# Fitting a nanobody to a STAS domain

A glutamine projects from a helix of the target, a STAS domain-containing protein from Marispirochaeta, into a cluster of polar side chains on the starting nanobody. Every structure here, and every statement about binding, comes from computation rather than measurement.

Target: MEEAVLTVPIGTRCVIDTVKDLKSSLLEALNKSSEEVLLDVSQIEEIDTAGIQLFVSLFNEVEKRKIPLKFKGPMNEKVLEQFQLSGVRYGEQING

Starting nanobody: DVQLVESGGGLVQAGGSLGLSCAASGTIDSIYANGWYRQAPGKQREMVATSFSSGRILYADSAKGRFTISRDNAKNTVYLQMNSLKPEDTAVYYCNYVLTTDDGFLLIYWGQGTQVTVSS

Here is the predicted structure of the unmutated complex.
Amino acid sequence: MEEAVLTVPIGTRCVIDTVKDLKSSLLEALNKSSEEVLLDVSQIEEIDTAGIQLFVSLFNEVEKRKIPLKFKGPMNEKVLEQFQLSGVRYGEQING
Amino acid sequence: DVQLVESGGGLVQAGGSLGLSCAASGTIDSIYANGWYRQAPGKQREMVATSFSSGRILYADSAKGRFTISRDNAKNTVYLQMNSLKPEDTAVYYCNYVLTTDDGFLLIYWGQGTQVTVSS
């Protein structure tokens, strides 16, 4: 069966204590030959600097592999605040 | 598609003021947030100000009391008024728009930047 879109749940916490396991799960999902990755960021309640860096690493990896990445949102406003405060350029992969 | 165009940059003396604008072209469905960022040579990009659709506004510590973010919904334009400028405010300034679509996706657009140079 073809997996045209792979939805990856991030869960409620994307923080220093959880990013190692999340990274492993994301890499396993990418290695299964997905045509598109959909990140469900709507359930995230907590993110810290380590969580932001996980997203940066993911953006770089999907760009390298030429896999389209989209966010299923909206983000919780407090989570979006952390992305904005980080100064990291994010979300460019969403537009193509 | 949405394109963002920053304008209003330039050369200004320390202590002076400068107003930046960021106009969005195209169809804007639902604006969730707008932000202004800056990046000086050899430094990482930093957030300067963010305005959320909820009405909350955030400023970086370096901007508080000197910079004001505002928006004109009729023109789909976000502004950054910068007062009491210092040489350390010299940077390329970028805006971003964070939008949501009716079918639940998050779209993030970034402008190309406008140079602000503050001389002593």
């Amino acid at each position: 069966m073809e997996e045209a879109v792979l939805t990856v749940p991030i869960g409620t916490r994307c923080v220093i204590d959880t990013v190692k396991d999340l990274k492993s799960s994301l890499l396993e999902a990418l290695n299964k030959s997905s045509e598109e990755v959909l990140l469900d960021v709507s359930q995230i309640e907590e993110i810290d600097t380590a969580g932001i860096q996980l997203f940066v690493s993911l953006f770089n990896e999907v760009e390298k592999r030429k896999i389209p990445l989209k966010f299923k949102g909206p983000m919780n406003e407090k989570v979006l605040e952390q992305f904005q405060l980080s100064g990291v350029r994010y979300g460019e992969q969403i537009n193509g | 598609d949405v394109q963002l165009v920053e304008s209003g940059g330039g050369l200004v003396q320390a202590g002076g003021s400068l107003g930046l604008s960021c106009a969005a072209s195209g169809t804007i469905d639902s604006i969730y947030a707008n932000g202004w960022y800056r990046q000086a040579p050899g430094k990482q990009r930093e957030m300067v100000a963010t305005s959320f659709s909820s009405g909350r506004i955030l400023y970086a510590d370096s901007a508080k009391g000197r910079f004001t973010i505002s928006r004109d919904n009729a023109k789909n334009t976000v502004y950054l008024q910068m007062n009491s400028l210092k040489p350390e405010d010299t940077a390329v300034y970028y805006c971003n728009y964070v939008l949501t679509t009716d079918d639940g996706f998050l779209l993030i657009y970034w402008g190309q930047g406008t140079q602000v140079t503050v001389s002593s």

Numbering runs sequentially along each chain, without an antibody scheme. That glutamine is target Gln84, hydrogen-bonded by binder Tyr37, Thr50 and Asn96. Nearby, the binder's CDR2 meets target Glu77 and Glu81. Each variant is built on, and compared with, the best design so far: the working design.

## 1. Positions 54 and 96

What happens with S54T and N96P? Predicted affinity decreases sharply. Binder Ser54 ordinarily hydrogen-bonds to target Glu77, and Asn96 to target Gln84, but the variant cannot be placed reliably. Proline may distort the base of CDR3, though neither swap is tested alone.

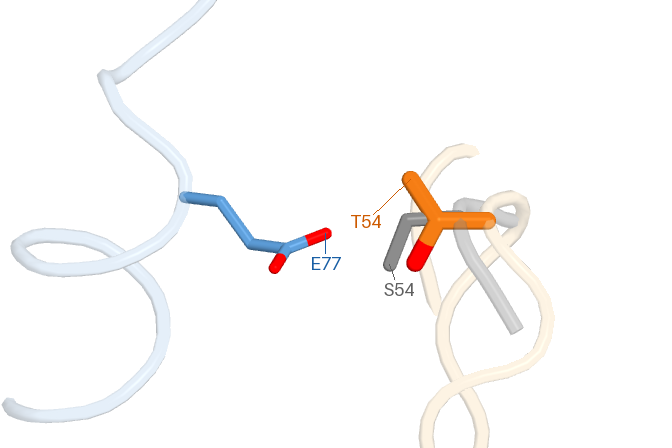
S54T overlaid on the earlier pose near target Glu77, with the old side chain gray, the new one orange and the target blue. Each close-up shows one of several predicted models, with close polar atoms joined by dashes; some don't hold up in repeat predictions, and the text doesn't count them.

## 2. Positions 50, 52 and 109

How about T50S, F52K and Y109S? The modelled interaction gets much weaker, leaving no dependable pose. In the working design, Thr50 hydrogen-bonds to target Gln84, Phe52 covers target Glu77, Leu80 and Glu81, and Tyr109 has no steady partner. Lysine's charge suits glutamates, but probably cannot replace a broad aromatic face.

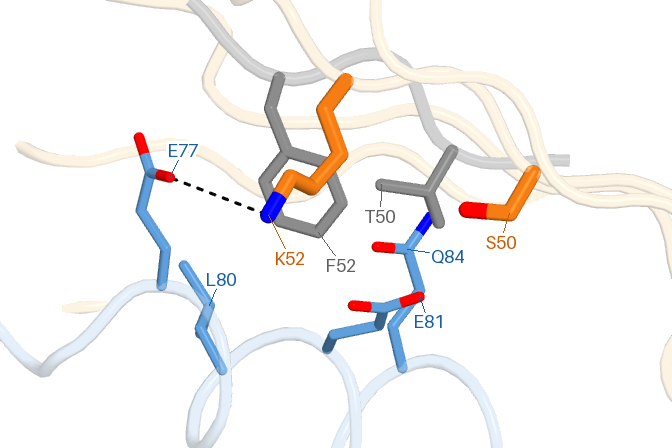
F52K and T50S beside target Glu77, Leu80, Glu81 and Gln84.

## 3. Positions 32, 52 and 96

What would you expect from Y32F, F52Y and N96R? This variant is expected to be a far weaker binder, and its placement is uncertain. Binder position 32 loses the hydroxyl that bonds to the backbone of target Met75 and Glu77. The larger side chains at 52 and 96 may also crowd the target's helix.

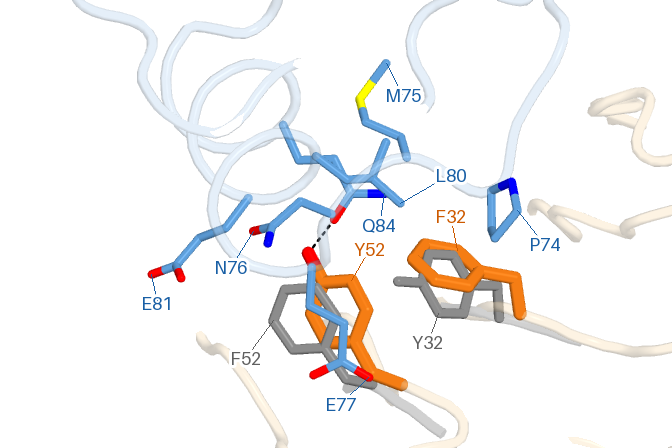
Y32F and F52Y near target Met75, Glu77, Leu80 and Glu81.

## 4. Positions 100 and 108

Where do T100V and I108V, both in CDR3, take us? Predicted affinity increases greatly, and this becomes the working design. Binder Val100 rests on target Pro74, which threonine only grazes. Where isoleucine touches target Tyr90 and Gly91, Val108 meets Tyr90 and Gln93 and forms backbone hydrogen bonds with Glu92 and Ile94.

Binder Leu106 also pairs with target Glu92, while Asn96 releases target Gln84. The smaller valine plausibly lets the chains align as neighbouring strands, although the swaps share the credit.

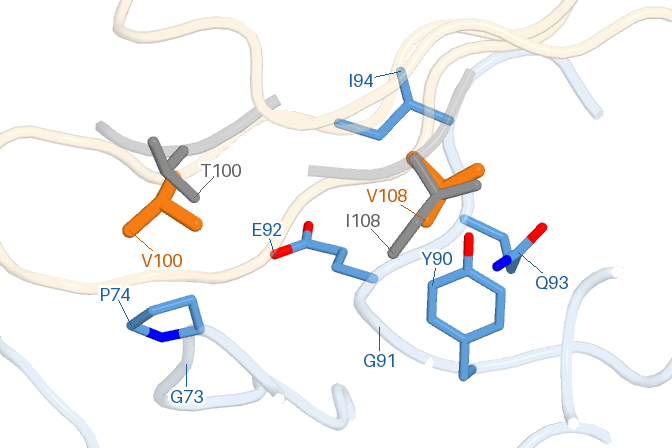
I108V and T100V with target Pro74 and the stretch from Tyr90 to Ile94.

## 5. Positions 104 and 106

Do G104S and L106M make a difference? Predicted affinity stays about level, so neither is kept. Binder Ser104 preserves the backbone bond to target Gly73. Met106 still pairs with target Phe71 and reaches Pro74 and Ile94, but loses the bond to Glu92, perhaps an even trade.

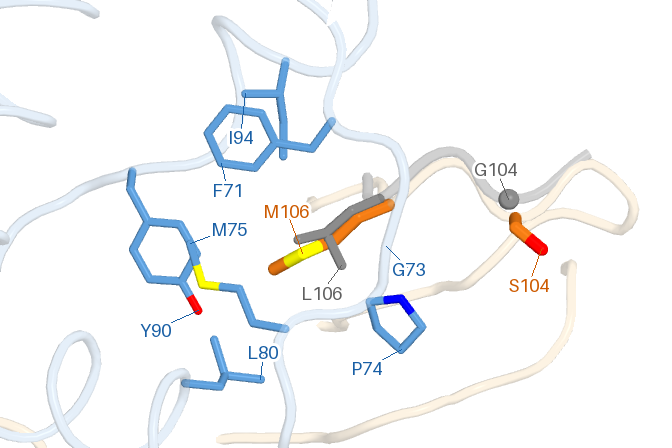
L106M and G104S among target Phe71, Gly73, Pro74 and Ile94.

## 6. Positions 33, 107 and 109

What follows from A33E, L107I and Y109W? The modelled interaction becomes far weaker, with no trustworthy arrangement. Binder Ala33 just brushes target Leu80, so glutamate may force a charge against a nonpolar surface. The other swaps could disturb Leu107 and Tyr109, which both lean on target Ile94.

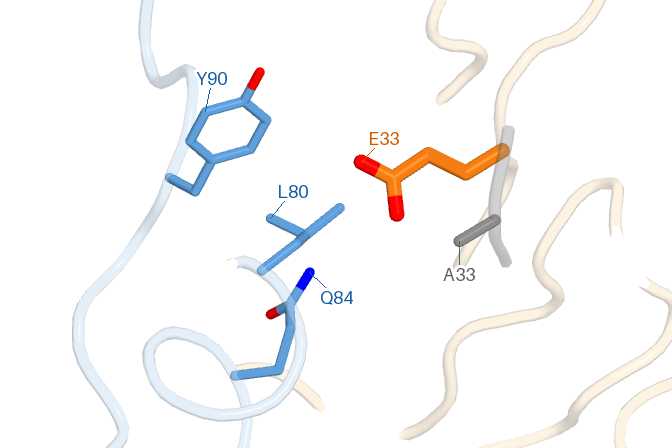
A33E near target Leu80, Gln84 and Tyr90.

## 7. Positions 104, 105 and 108

Suppose we combine G104N, F105Y and V108P? We get a much weaker predicted binder, whose contacts cannot be read reliably. In the working design, Gly104 bonds to target Gly73, Phe105 touches target Leu38 and Lys70, and Val108 pairs with the target's backbone. Proline lacks an amide hydrogen and probably breaks that pairing.

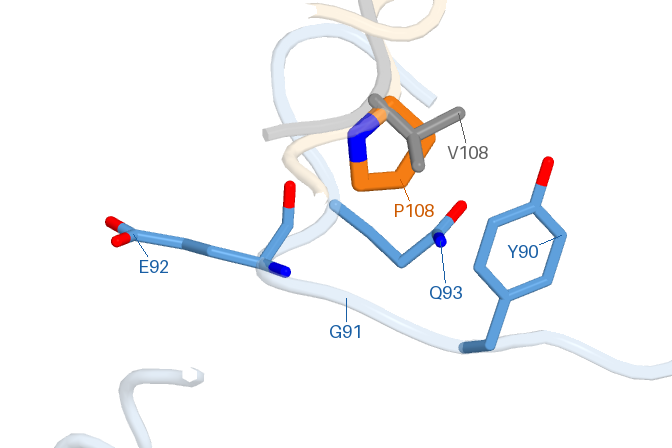
V108P overlaid on the earlier pose, beside target Tyr90 through Gln93.

## 8. Positions 104, 106 and 109

How do G104D, L106N and Y109N fare? Predicted affinity falls steeply, and no convincing complex emerges. Binder Leu106 normally lies against target Phe71 and Gly91, and Tyr109 against target Ile94. Small, polar asparagines likely cover these surfaces poorly, while aspartate adds a charge near target Gly73.

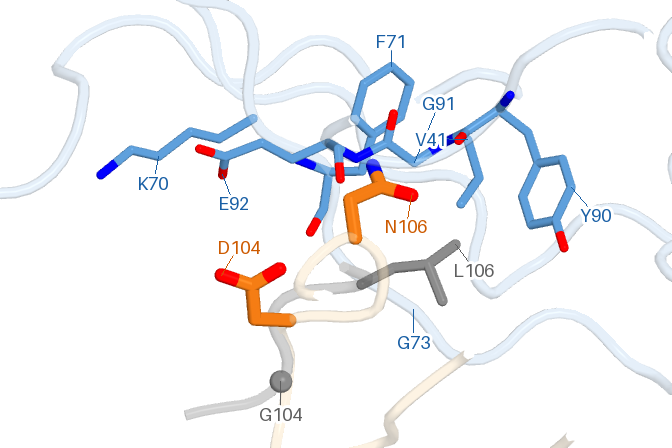
L106N and G104D overlaid on the earlier pose, near target Phe71, Gly73 and Gly91.

## 9. Alanines at 104 and 108

What do G104A and V108A do? They make the modelled interaction much weaker. Both positions retain their backbone bonds, and binder Ala104 even adds contact with target Lys72. Ala108, however, no longer reaches target Tyr90 or Gln93, suggesting that backbone pairing needs side-chain packing beside it.

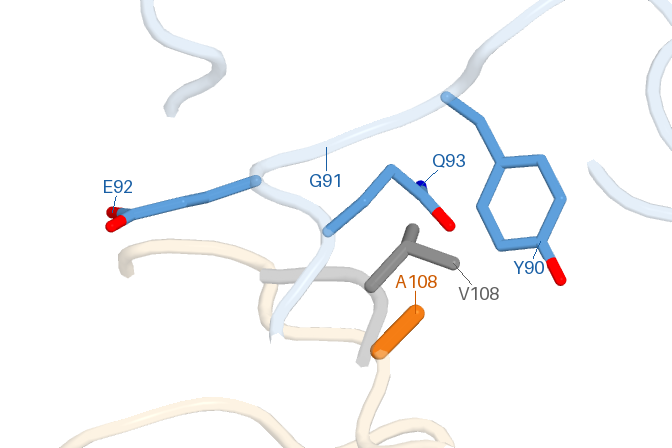
V108A beside target Tyr90 through Gln93.

## 10. Positions 52, 98 and 100

Which way do F52H, V98M and V100I move things? Predicted affinity decreases. Binder Met98 adds contact with target Leu80, and Ile100 with target Gly73. Yet His52 touches only target Glu77, giving up Leu80 and Glu81, so the smaller, more polar ring may cost more than the others gain.

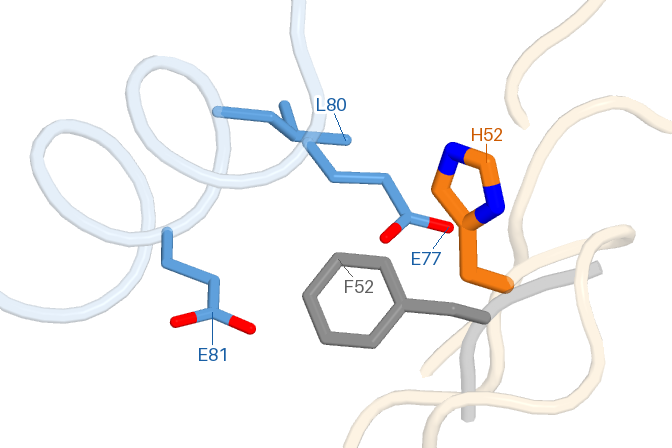
F52H with target Glu77, Leu80 and Glu81.

## 11. Positions 33, 56 and 100

And A33F, R56Y and V100M together? The result is expected to be a much weaker binder. Its Phe33 reaches target Leu80, Gln84 and Tyr90, and its Met100 spans target Gly73 and Pro74. But Tyr56 replaces arginine's salt bridges to target Glu77 and Glu81 with a hydrogen bond and packing at Glu81. Extra bulk seemingly cannot repay the lost charge pairing.

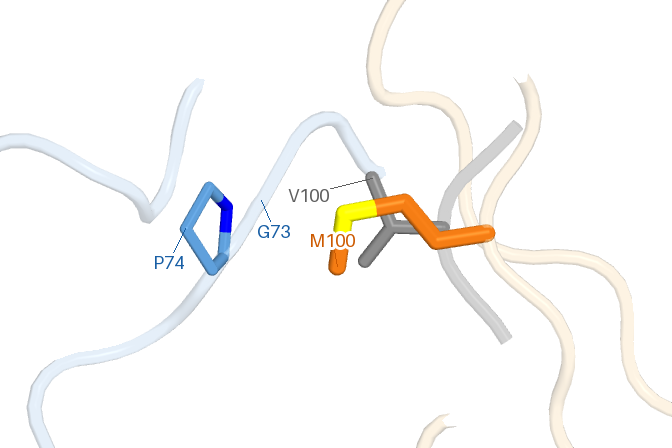
V100M beside target Gly73 and Pro74.

## 12. Histidine at 104, threonine at 108

What comes of G104H and V108T? The modelled interaction gets weaker. Backbone bonds persist at both positions, but binder Thr108 trades packing against target Tyr90 and Gln93 for a hydrogen bond to Tyr90's backbone. Binder Leu107 also leaves target Ile94. Since threonine resembles valine in shape, polarity is a plausible cause.

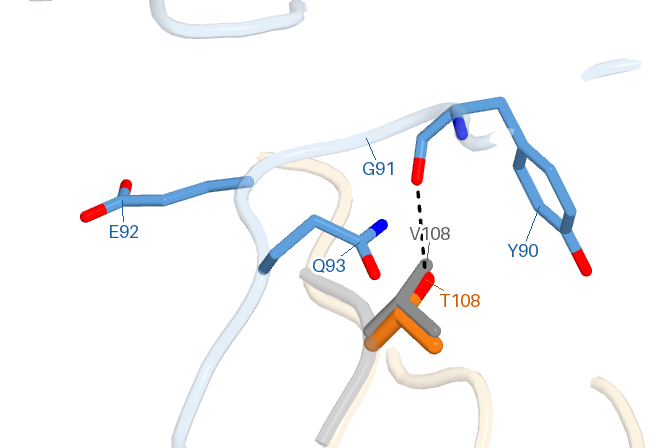
V108T alongside target Tyr90 through Gln93.

## 13. Positions 108 and 109

How does the design respond to V108Y and Y109I? Its predicted affinity decreases greatly. Binder Tyr108 touches target Tyr90 and Gly91 but loses the backbone bonds to Glu92 and Ile94, while Ile109 lacks tyrosine's contact with target Ile94. The pattern at 108 recalls the starting isoleucine: bulk may hold the backbones apart.

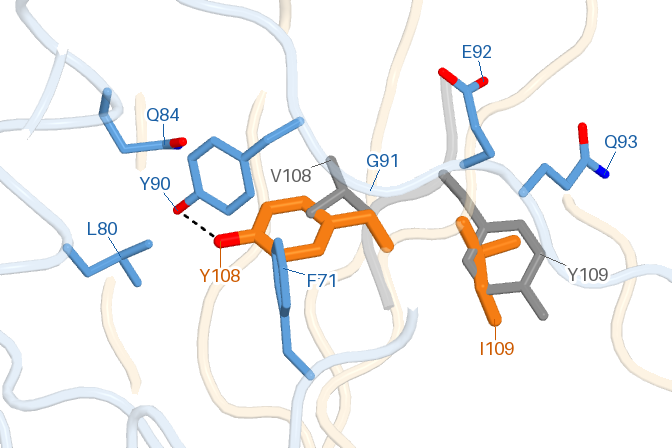
V108Y and Y109I with target Phe71, Gln84 and Tyr90 through Gln93.

## 14. Positions 32 and 108

What is your guess for Y32E and V108H? A weaker binder is expected. Its His108 keeps the backbone pairing and packing, adding hydrogen bonds to target Tyr90 and Gln93. Its Glu32 retains target Pro74 but loses Met75 and Leu80. The cost may therefore lie in CDR1, though the swaps are not separated.

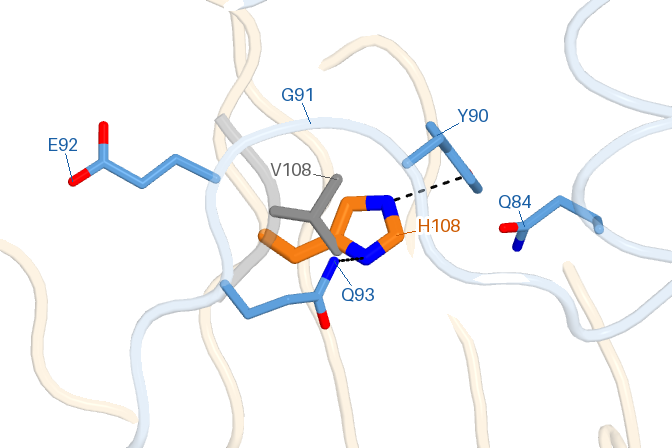
V108H near target Gln84, Tyr90 and Gln93.

## 15. Positions 32, 101 and 105

What about Y32Q, T101D and F105Y? The modelled interaction gets stronger, and all three enter the working design. Binder Gln32 keeps contact with target Pro74 and the bond to Met75's backbone, while shedding tyrosine's other packing. Tyr105 meets target Leu38 and Lys70 just as phenylalanine does, and position 101 has no steady partner either way. These contacts do not explain the gain.

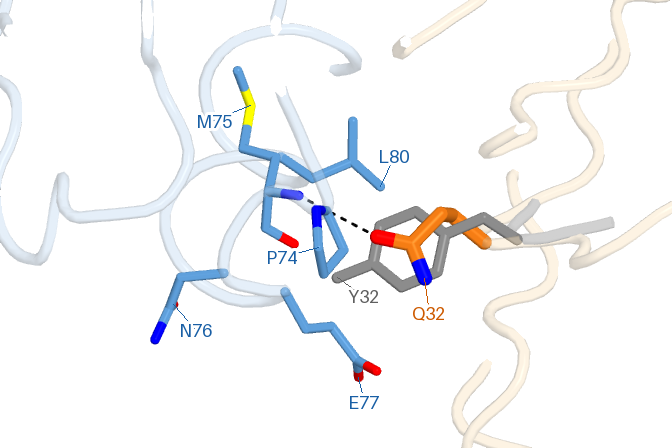
Y32Q beside target Pro74, Met75 and Leu80.

## 16. Positions 30 and 104

What changes with S30R and G104N? Predicted affinity is essentially unchanged, and the working design stands. Neither serine nor arginine at binder position 30 steadily engages the target. Asn104 keeps the bond to target Gly73, which uses only backbone atoms.

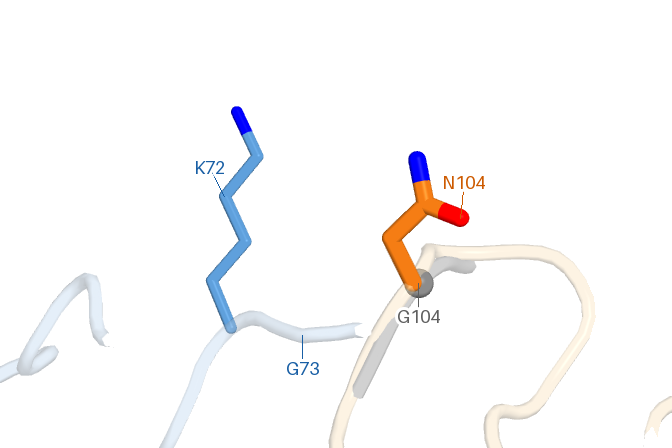
G104N next to target Lys72 and Gly73.

## What the target wants

The best design overall comes from variant 15. It carries Y32Q, T100V, T101D, F105Y and I108V, and is expected to be a much stronger binder than the starting nanobody.

Final nanobody: DVQLVESGGGLVQAGGSLGLSCAASGTIDSIQANGWYRQAPGKQREMVATSFSSGRILYADSAKGRFTISRDNAKNTVYLQMNSLKPEDTAVYYCNYVLVDDDGYLLVYWGQGTQVTVSS

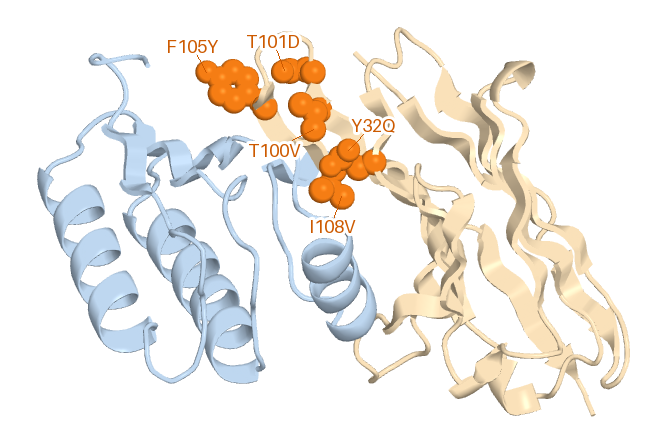
The whole final complex, with the target pale blue, the binder pale orange and side chains differing from the start as orange spheres.

The predictions favor a CDR3 that pairs its backbone with target Phe71, Gly73, Glu92 and Ile94. At binder position 108 they favor compact, nonpolar valine, which permits that pairing while reaching target Tyr90. Hydrophobic or aromatic side chains at binder positions 100, 105, 106, 107 and 109 cover the surrounding surface. Position 104 appears more permissive, accepting serine or asparagine.

Along the target's helix, the favored designs keep binder Phe52 over target Leu80, Arg56 against target Glu77 and Glu81, and Tyr37 and Thr50 bonded to target Gln84. Binder position 32 seems to need a hydrogen-bond donor, such as glutamine or tyrosine, for the backbone of target Met75.

The predictions disfavor binders with proline at 96 or 108, glutamate at 32 or 33, no positive charge at 56, or small polar residues at 106 and 109. Because every variant combines swaps, each of these preferences remains an inference.